# Recognition of an archaeal metal-sulfur cluster enzyme by an antibody Fv

The surface covered by this antibody had a proline-rich, largely nonpolar loop at its centre. An acidic strand with accessible backbone ran along one side, and a patch of glutamate and aromatic side chains lay on the other. The surface belonged to a metal-sulfur cluster biosynthetic enzyme from Archaea. All structures and effects on binding described here were computed, not measured, and reflect how a structure prediction model judged the interface.

Target sequence: MIKMNEEEIMKRLEEVTHPEIDASLVELGMIKNVSIEGNKVKITMAFPFPGVPIKYMLMEMVRQALQDLKMEIEFEEAIMNEEELQHFFKLEQEKWKY

Starting antibody: VH: QVQLKESGPGLVAPSQSLSITCTVSGFSLTDYDVSWIRQPPGKGLEWLGVIDTDGNAGYNSAFLSRLSISKDNSKSQVFLKMNSLQTDDTAIYYCVRQGGDGFDVWGAGTTVTVSS VL: DVLMTQTPLSLPVSLGDQASISCRSSQSSYHKLISRYLEWYLQKPGQSPQLLIYKVSNRASGVPDRFSGSGSGTDFTLKINRVEAEDLGLYYCFQPVQKDRTFGGGTKLEIK

This is the structural model for those sequences.
């Protein structure tokens, strides 16, 4: 079992890139917080509005990036505020892969 | 056995509030988002809003000032409240399950008539 | 706001015909996501709508292979290779990706 602190987990998540935008989920502001409680990692993900369709794929990519830790991954959803949203859409426009 | 069932008041007077309860079975509200959609008589579909798995609600801008969506995960219920009804709010109201692959399961709908 | 425009409004067919329904999105800052997540729904007479196509071209579970979706950018098409009586009804395109999610105005597929 690999033991990591919250900072080390966040650094690993910096390597997880969005499948449609040439930027990491962290760079996009989509990973807001990571906390560890025993054998659980709680990850707060932020989205531009409730119910975005791609969230399920993004959550699975995060699980796969952390699967070797053999810890329980739990997600919480948050909504981007206006400044975070403008940052997200700017990167989406500038770095859209298709 | 995935089901959503809407229960509403049927007839509502103008200027009053609408409350509809969507009771779900065969899935958990912690795993799927739920949207509300309506269809006025002889007209097309209109998306009203959504509630996500954590209870964050988003609304169609046209209804933002008078629409509220909430849920109770332990009761498997999603709630729609709409204030200040007018006759053009007469419609069939649907709750629908939303996954990554669209609105895959629809309720049968409940008809709401706004009339004096 | 993204407007979804469907043409034609009414499509009369004979059984066995090929049918084609068009959906066009208005230009917006978010149009790139629509090009990847557009959905199609069918509402048969007296029934709730049902999902046909998600992510532009993927058939939902139980949808026959005579249905196909295609498109990119702002222009999308639903095709029915050989129309059957059970295919008659109202067809809607839908974009699920903007803050204000919007349906197209609908296309009625009906017998000549």

Residues are numbered sequentially along each chain, not by an antibody convention. Antibody residues are marked heavy or light.

At the start, heavy CDR-H2 lay against the strand around target E77, and heavy D33 formed a salt bridge with target K55. CDR-H3 and CDR-L3 met the central loop, target F49 to P53, while CDR-L1 reached target E20, W96 and Y98. At each step, a script edited the best design so far, called the parent, and the result was compared with that parent.

## 1. Heavy F103L and light K32L

Heavy F103L with light K32L left predicted binding about the same, and the parent was kept. Heavy position 103 made no lasting contact with either side chain. Light K32 had rested against target W96, whereas the leucine made a hydrogen bond to target E92 through its backbone. The hydrogen bond from light Y37 to target E20 also disappeared, so these contacts seemed either minor or exchangeable.

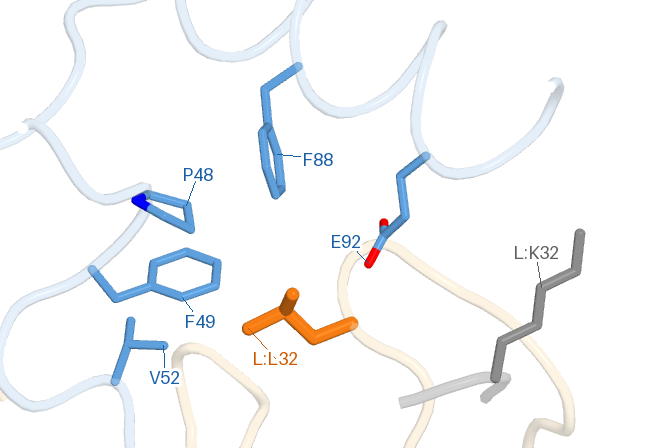
Light K32L near target F88 and E92, with the old binder laid onto the new pose, the old side chain gray, the new one orange and target residues blue. Dashes in these pictures mark polar contacts in a single prediction; some don't hold up in repeat predictions, and the text doesn't count them.

## 2. Light S29P and light R101K

With light S29P and light R101K, predicted binding was weaker, and the edits were dropped. Light R101 had touched target F49 and hydrogen-bonded to the backbone of target P50 and G51. Lysine, lacking the broad guanidinium group, kept only the bond to G51. At target E20, light L33 gained a contact and light Y37 lost its hydrogen bond. Light position 29 had no steady contact, but a proline there could have constrained CDR-L1, so either edit might have been responsible.

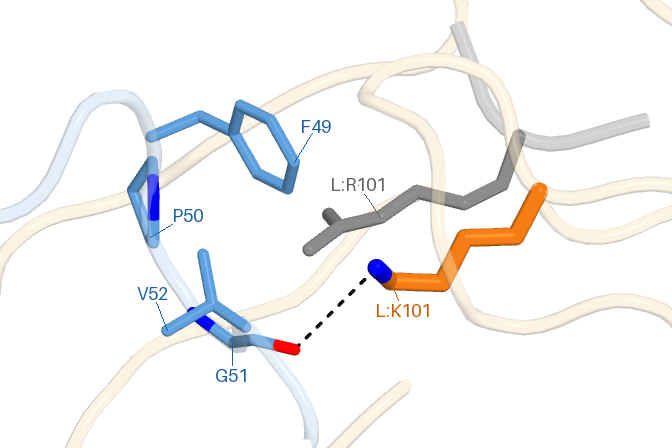
Light R101K beside target F49, P50, G51 and V52.

## 3. Light Y30K and light R101Y

Light Y30K and light R101Y together scored far below the parent and were discarded. Tyrosine at light 101 preserved the arginine's contacts with the central loop, and lysine at light 30 gave up only a glancing touch on target F89. Elsewhere, light R36 left target Y98, and the exchange of light Y37 for light L33 at target E20 recurred. These modest shifts did not readily explain so large a fall.

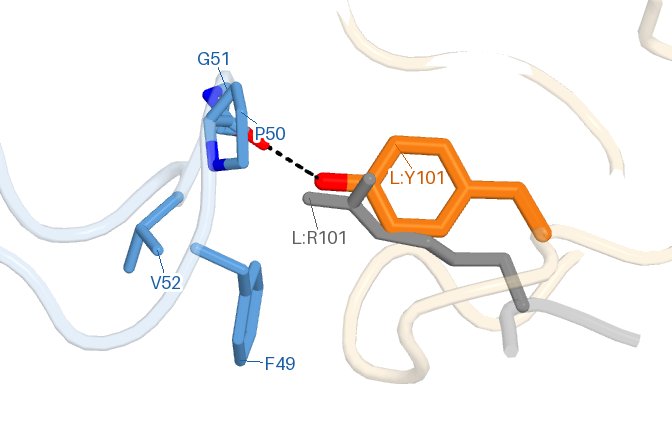
Light R101Y at the target loop from F49 to V52.

## 4. Heavy N56W and light K32T

Heavy N56W and light K32T were predicted to diminish binding greatly, so the parent stayed. The tryptophan retained the asparagine's contacts with target P50 and I79 and its hydrogen bond to the backbone of target E77. The threonine stayed against target W96 and added a hydrogen bond to it. Light Y37, however, lost hold of both target E20 and P53. The bulky indole may have shifted the antibody's seating, though its effect was not isolated.

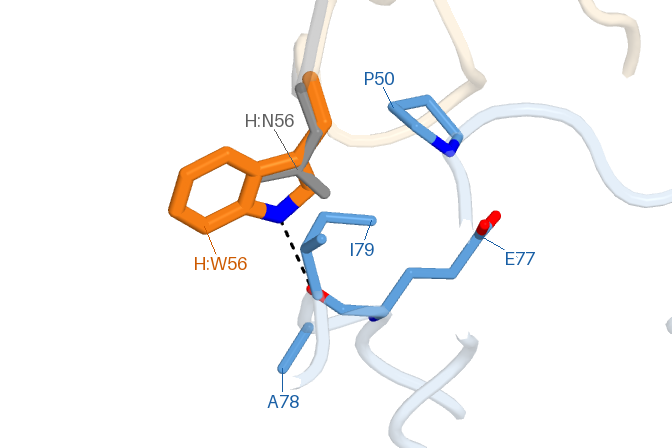
Heavy N56W among target P50, E77, A78 and I79.

## 5. Heavy D54E and heavy G100S

After heavy D54E and heavy G100S, predicted binding was much weaker, and neither edit was kept. Heavy D54 had sat close to the like charges of target E76 and E77, yet it hydrogen-bonded to the E77 backbone. The longer glutamate still touched both residues but lost that bond, suggesting that reach mattered here. Serine at heavy 100 made fuller contact with target Y56, possibly at the expense of the flexibility that glycine gave CDR-H3.

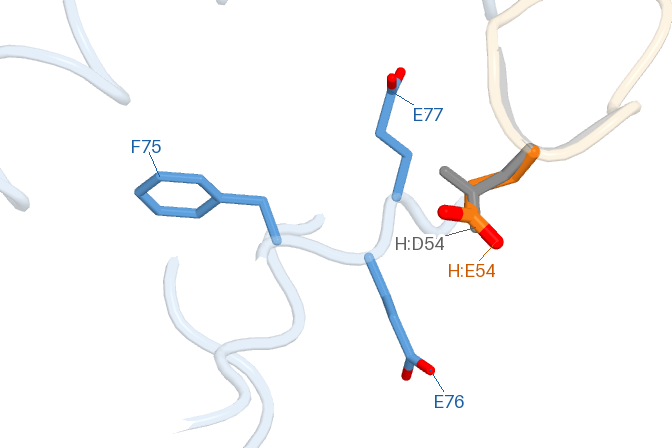
Heavy D54E alongside target F75, E76 and E77.

## 6. Light Y30P and light R101K

Light Y30P paired with light R101K scored about level with the parent, which remained in place. The proline lost a faint contact with target F89, and light Y37 lost its bond to target E20. As in step 2, the lysine held only the backbone of target G51. The arginine's additional contacts therefore appeared dispensable, and light S29P became the likelier cause of the earlier decline.

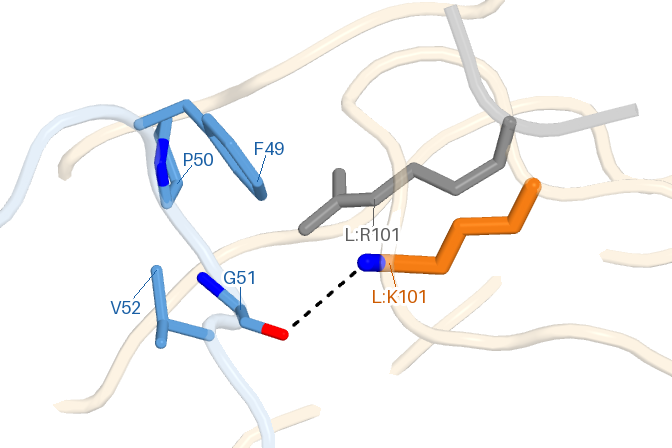
Light R101K with the target segment F49 to V52.

## 7. Heavy N56D and light R36K

Heavy N56D and light R36K were expected to hurt binding severely and were set aside. Aspartate at heavy 56 still touched target P50 and I79 but lost the bond to the backbone of target E77. Unlike asparagine, a charged aspartate cannot donate a hydrogen bond, and it brought more negative charge to an acidic strand. Lysine at light 36 kept contact with target Y98 but lost the salt bridge to target E20, which also lost its bond from light Y37. Damage on either flank could have explained the result.

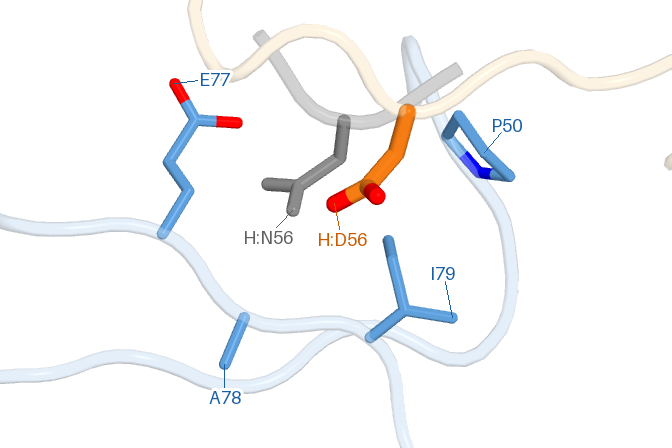
Heavy N56D near target P50, E77 and I79.

## 8. Heavy D52P and light Y30W

The design with heavy D52P and light Y30W scored far below the parent and went no further. The proline removed a like charge beside target E77 and leaned on target P50 and G51 instead. The tryptophan settled against target F89, and heavy D33 gained hydrogen bonding to target Y56. Against these apparent gains, heavy D54 lost its contact with target E76 and its bond to the E77 backbone. Proline may have reshaped CDR-H2 and loosened its fit to the strand.

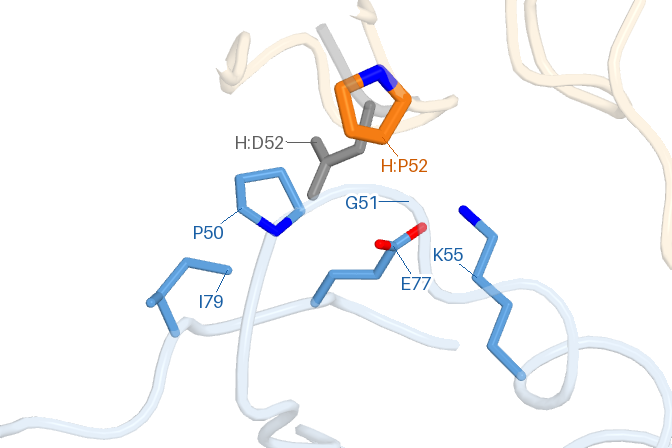
Heavy D52P amid target P50, G51, K55, E77 and I79.

## 9. Heavy A57L and light Y30M

Heavy A57L and light Y30M made no clear difference to predicted binding, and the parent was retained. Before and after, heavy position 57 only grazed target P50, and light position 30 only grazed target F89. Both apparently lay at the rim, where these nonpolar replacements found little surface to bury.

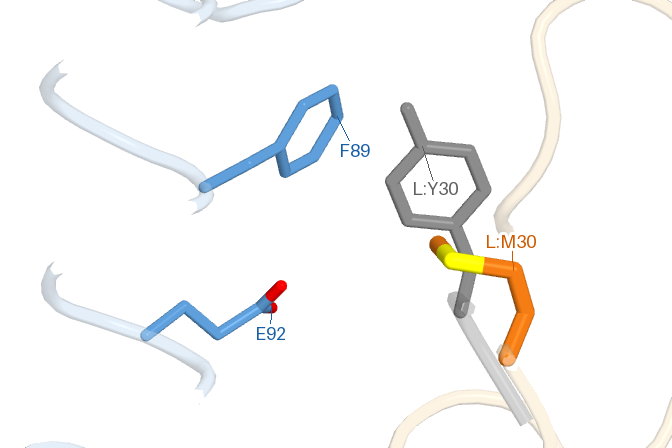
Light Y30M near target F89 and E92.

## 10. Heavy D54R and heavy Q98Y

Heavy D54R with heavy Q98Y was predicted to diminish binding sharply and was rejected. Although opposite in charge to the strand, the arginine touched target E77 without forming a salt bridge. Both heavy position 54 and heavy N56 lost their bonds to that residue's backbone. The tyrosine at heavy 98 met target P53 and kept its backbone bond to target Y56, but gave up the glutamine's bond to the backbone of target G51. Complementary charge seemed a poor substitute for well-placed hydrogen bonds.

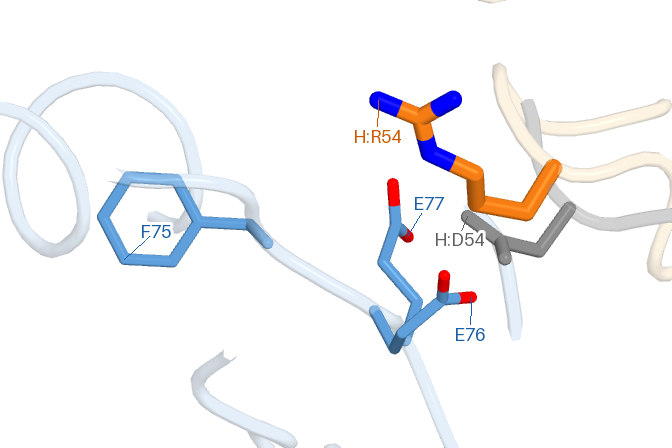
Heavy D54R beside target F75, E76 and E77.

## 11. Heavy D54S and light V97F

With heavy D54S and light V97F, predicted binding was stronger, and this design became the parent. Serine preserved the hydrogen bond to the backbone of target E77 while removing a negative charge near target E76 and E77. Glutamate and arginine had both lost that bond, so a short, neutral donor plausibly suited the site. At light 97, valine had only brushed target F49 and P53, whereas phenylalanine lay against P53, a common pairing of aromatic and proline rings. Either edit, or both, could have supplied the gain.

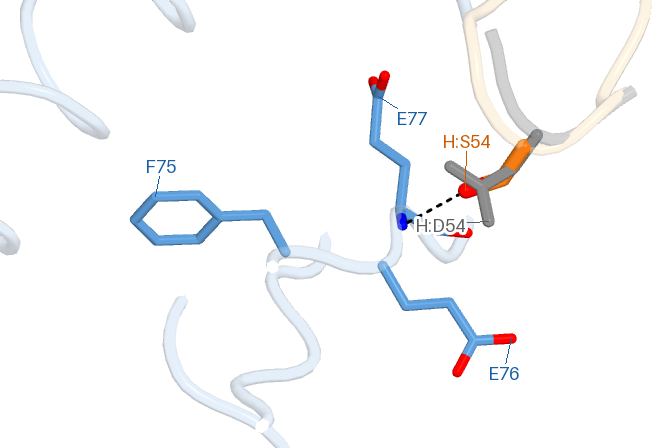
Heavy D54S next to target F75, E76 and E77.

## 12. Heavy G99D and light R101N

Heavy G99D and light R101N scored far below the new parent and were not carried forward. Asparagine at light 101 kept none of the arginine's contacts with the central loop. Heavy position 99 remained only marginally in touch with target Y56, but replacing its glycine with a charged residue might have strained CDR-H3. The contacts alone could not assign the loss to either edit.

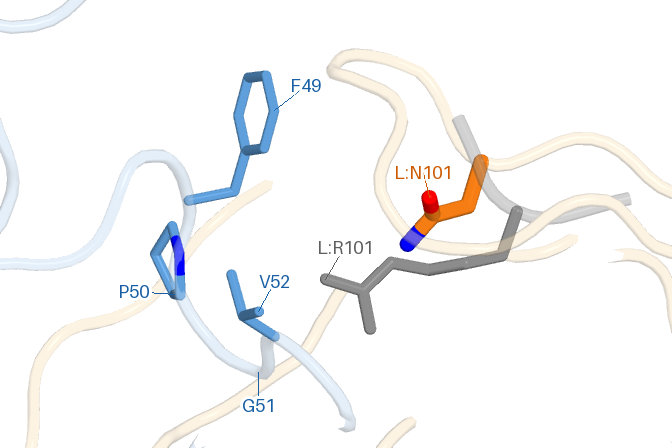
Light R101N and target F49, P50, G51 and V52.

## 13. Light I34A and light R101P

Light I34A and light R101P were predicted to boost binding, and both passed into the parent. Proline at light 101 had no steady contact, just like asparagine, so losing the arginine's contacts was unlikely to explain step 12 by itself. Light position 34 was also out of contact before and after.

The gains appeared nearby. Light H31 now touched and hydrogen-bonded to target E92, and the backbone of light K32 bonded to the same residue, while heavy N56 drew away from target P50. One or both edits may have acted indirectly, letting CDR-L1 settle against the helix that carried target E92.

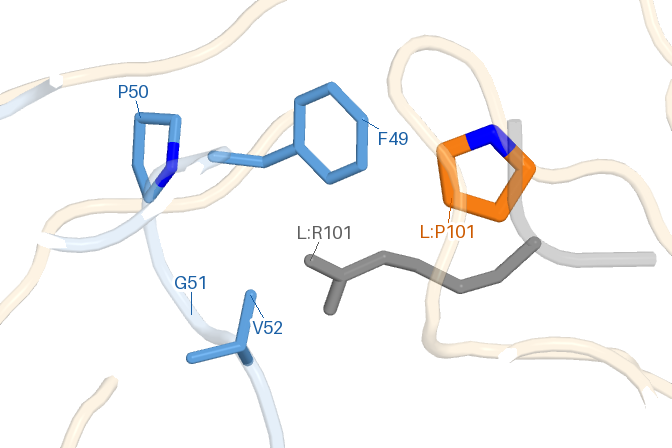
Light R101P by the target loop from F49 to V52.

## 14. Heavy Y32I and light K32R

Heavy Y32I and light K32R left predicted binding essentially unchanged, so the parent stood. Heavy position 32 skimmed target Y56 with either side chain. Arginine at light 32 reproduced the lysine's contacts with target E92 and W96, including the bond to E92 made through its own backbone. Heavy D33 gained a hydrogen bond to target Y56 and light L33 lost contact with target H18, with no evident net effect.

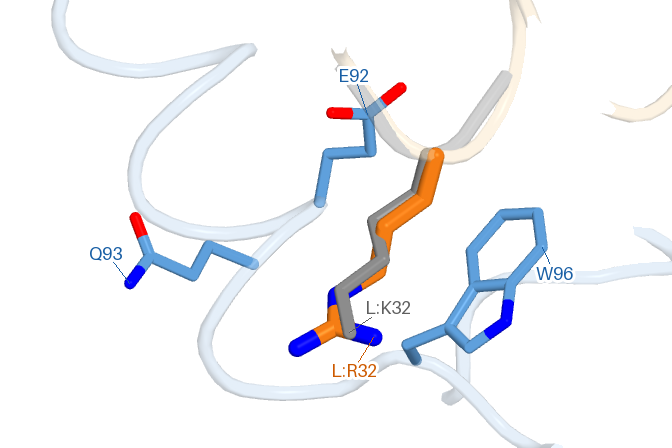
Light K32R alongside target E92, Q93 and W96.

## 15. Heavy D31W and heavy D52H

Heavy D31W combined with heavy D52H scored far below the parent and was abandoned. Heavy D31 had lightly touched target Y56, and heavy D52 had rested against target E77. The edited antibody could not be placed reliably on the target, so no new contacts could be read. Both designs that replaced heavy D52 fared badly, hinting at a structural role despite its charge, although each carried another edit.

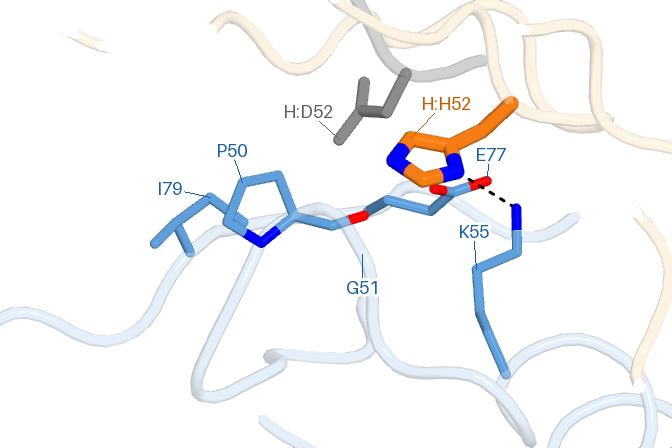
Heavy D52H with target P50, G51, K55, E77 and I79.

## 16. Heavy T53Y and light K99M

Heavy T53Y and light K99M were expected to hurt binding greatly, and the parent was kept. Heavy T53 had hydrogen-bonded to target E77 through both backbone and side chain. Tyrosine spread across target K55, M59 and E77 but made neither bond. Methionine at light 99 maintained the contact with target F49. Across the interface, light H31 let go of target E92 and light L33 left target F88, suggesting that bulk on one flank might have disturbed the other.

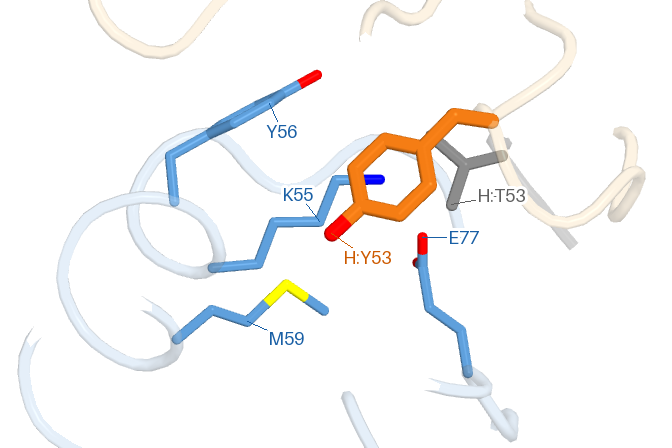
Heavy T53Y among target K55, Y56, M59 and E77.

## The resulting antibody

The best design emerged from step 13 and carried heavy D54S with light I34A, V97F and R101P. Its predicted binding was far stronger than that of the starting antibody, and its interface was modelled with confidence.

Final antibody: VH: QVQLKESGPGLVAPSQSLSITCTVSGFSLTDYDVSWIRQPPGKGLEWLGVIDTSGNAGYNSAFLSRLSISKDNSKSQVFLKMNSLQTDDTAIYYCVRQGGDGFDVWGAGTTVTVSS VL: DVLMTQTPLSLPVSLGDQASISCRSSQSSYHKLASRYLEWYLQKPGQSPQLLIYKVSNRASGVPDRFSGSGSGTDFTLKINRVEAEDLGLYYCFQPFQKDPTFGGGTKLEIK

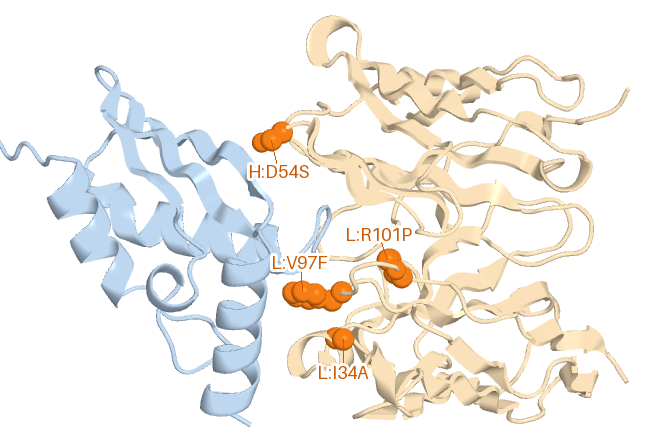
The whole final complex, with the target pale blue, the binder pale orange and side chains that differ from the start as orange spheres.

## What this surface favored

Along the acidic strand, the predictions favored compact, neutral hydrogen-bonding residues: heavy T53, S54 and N56, all engaging target E77. Beside them, the best design kept heavy D52 and the salt bridge from heavy D33 to target K55.

At the central loop, they favored nonpolar cover from heavy V50 and light Y37, P96 and F97, with the phenylalanine ultimately touching target F49, V52, P53 and I54. Heavy Q98 supplied a polar link to the backbone of target G51. Light position 101 did not need to contact the target.

On the remaining flank, they favored CDR-L1 seated against target E92 and W96. Light H31 and the neighbouring backbone provided hydrogen bonds, light L33 provided nonpolar contact, and light R36 paired with target E20.

Because edits came in pairs, the warnings remain inferences. The predictions disfavored designs that put long or bulky side chains, proline or extra negative charge at heavy positions 52 to 56. They also disfavored those that replaced heavy G99 or G100 or broke the salt bridge to target E20. Added contact generally failed to raise predicted binding when the hydrogen bonds to the strand were given up for it.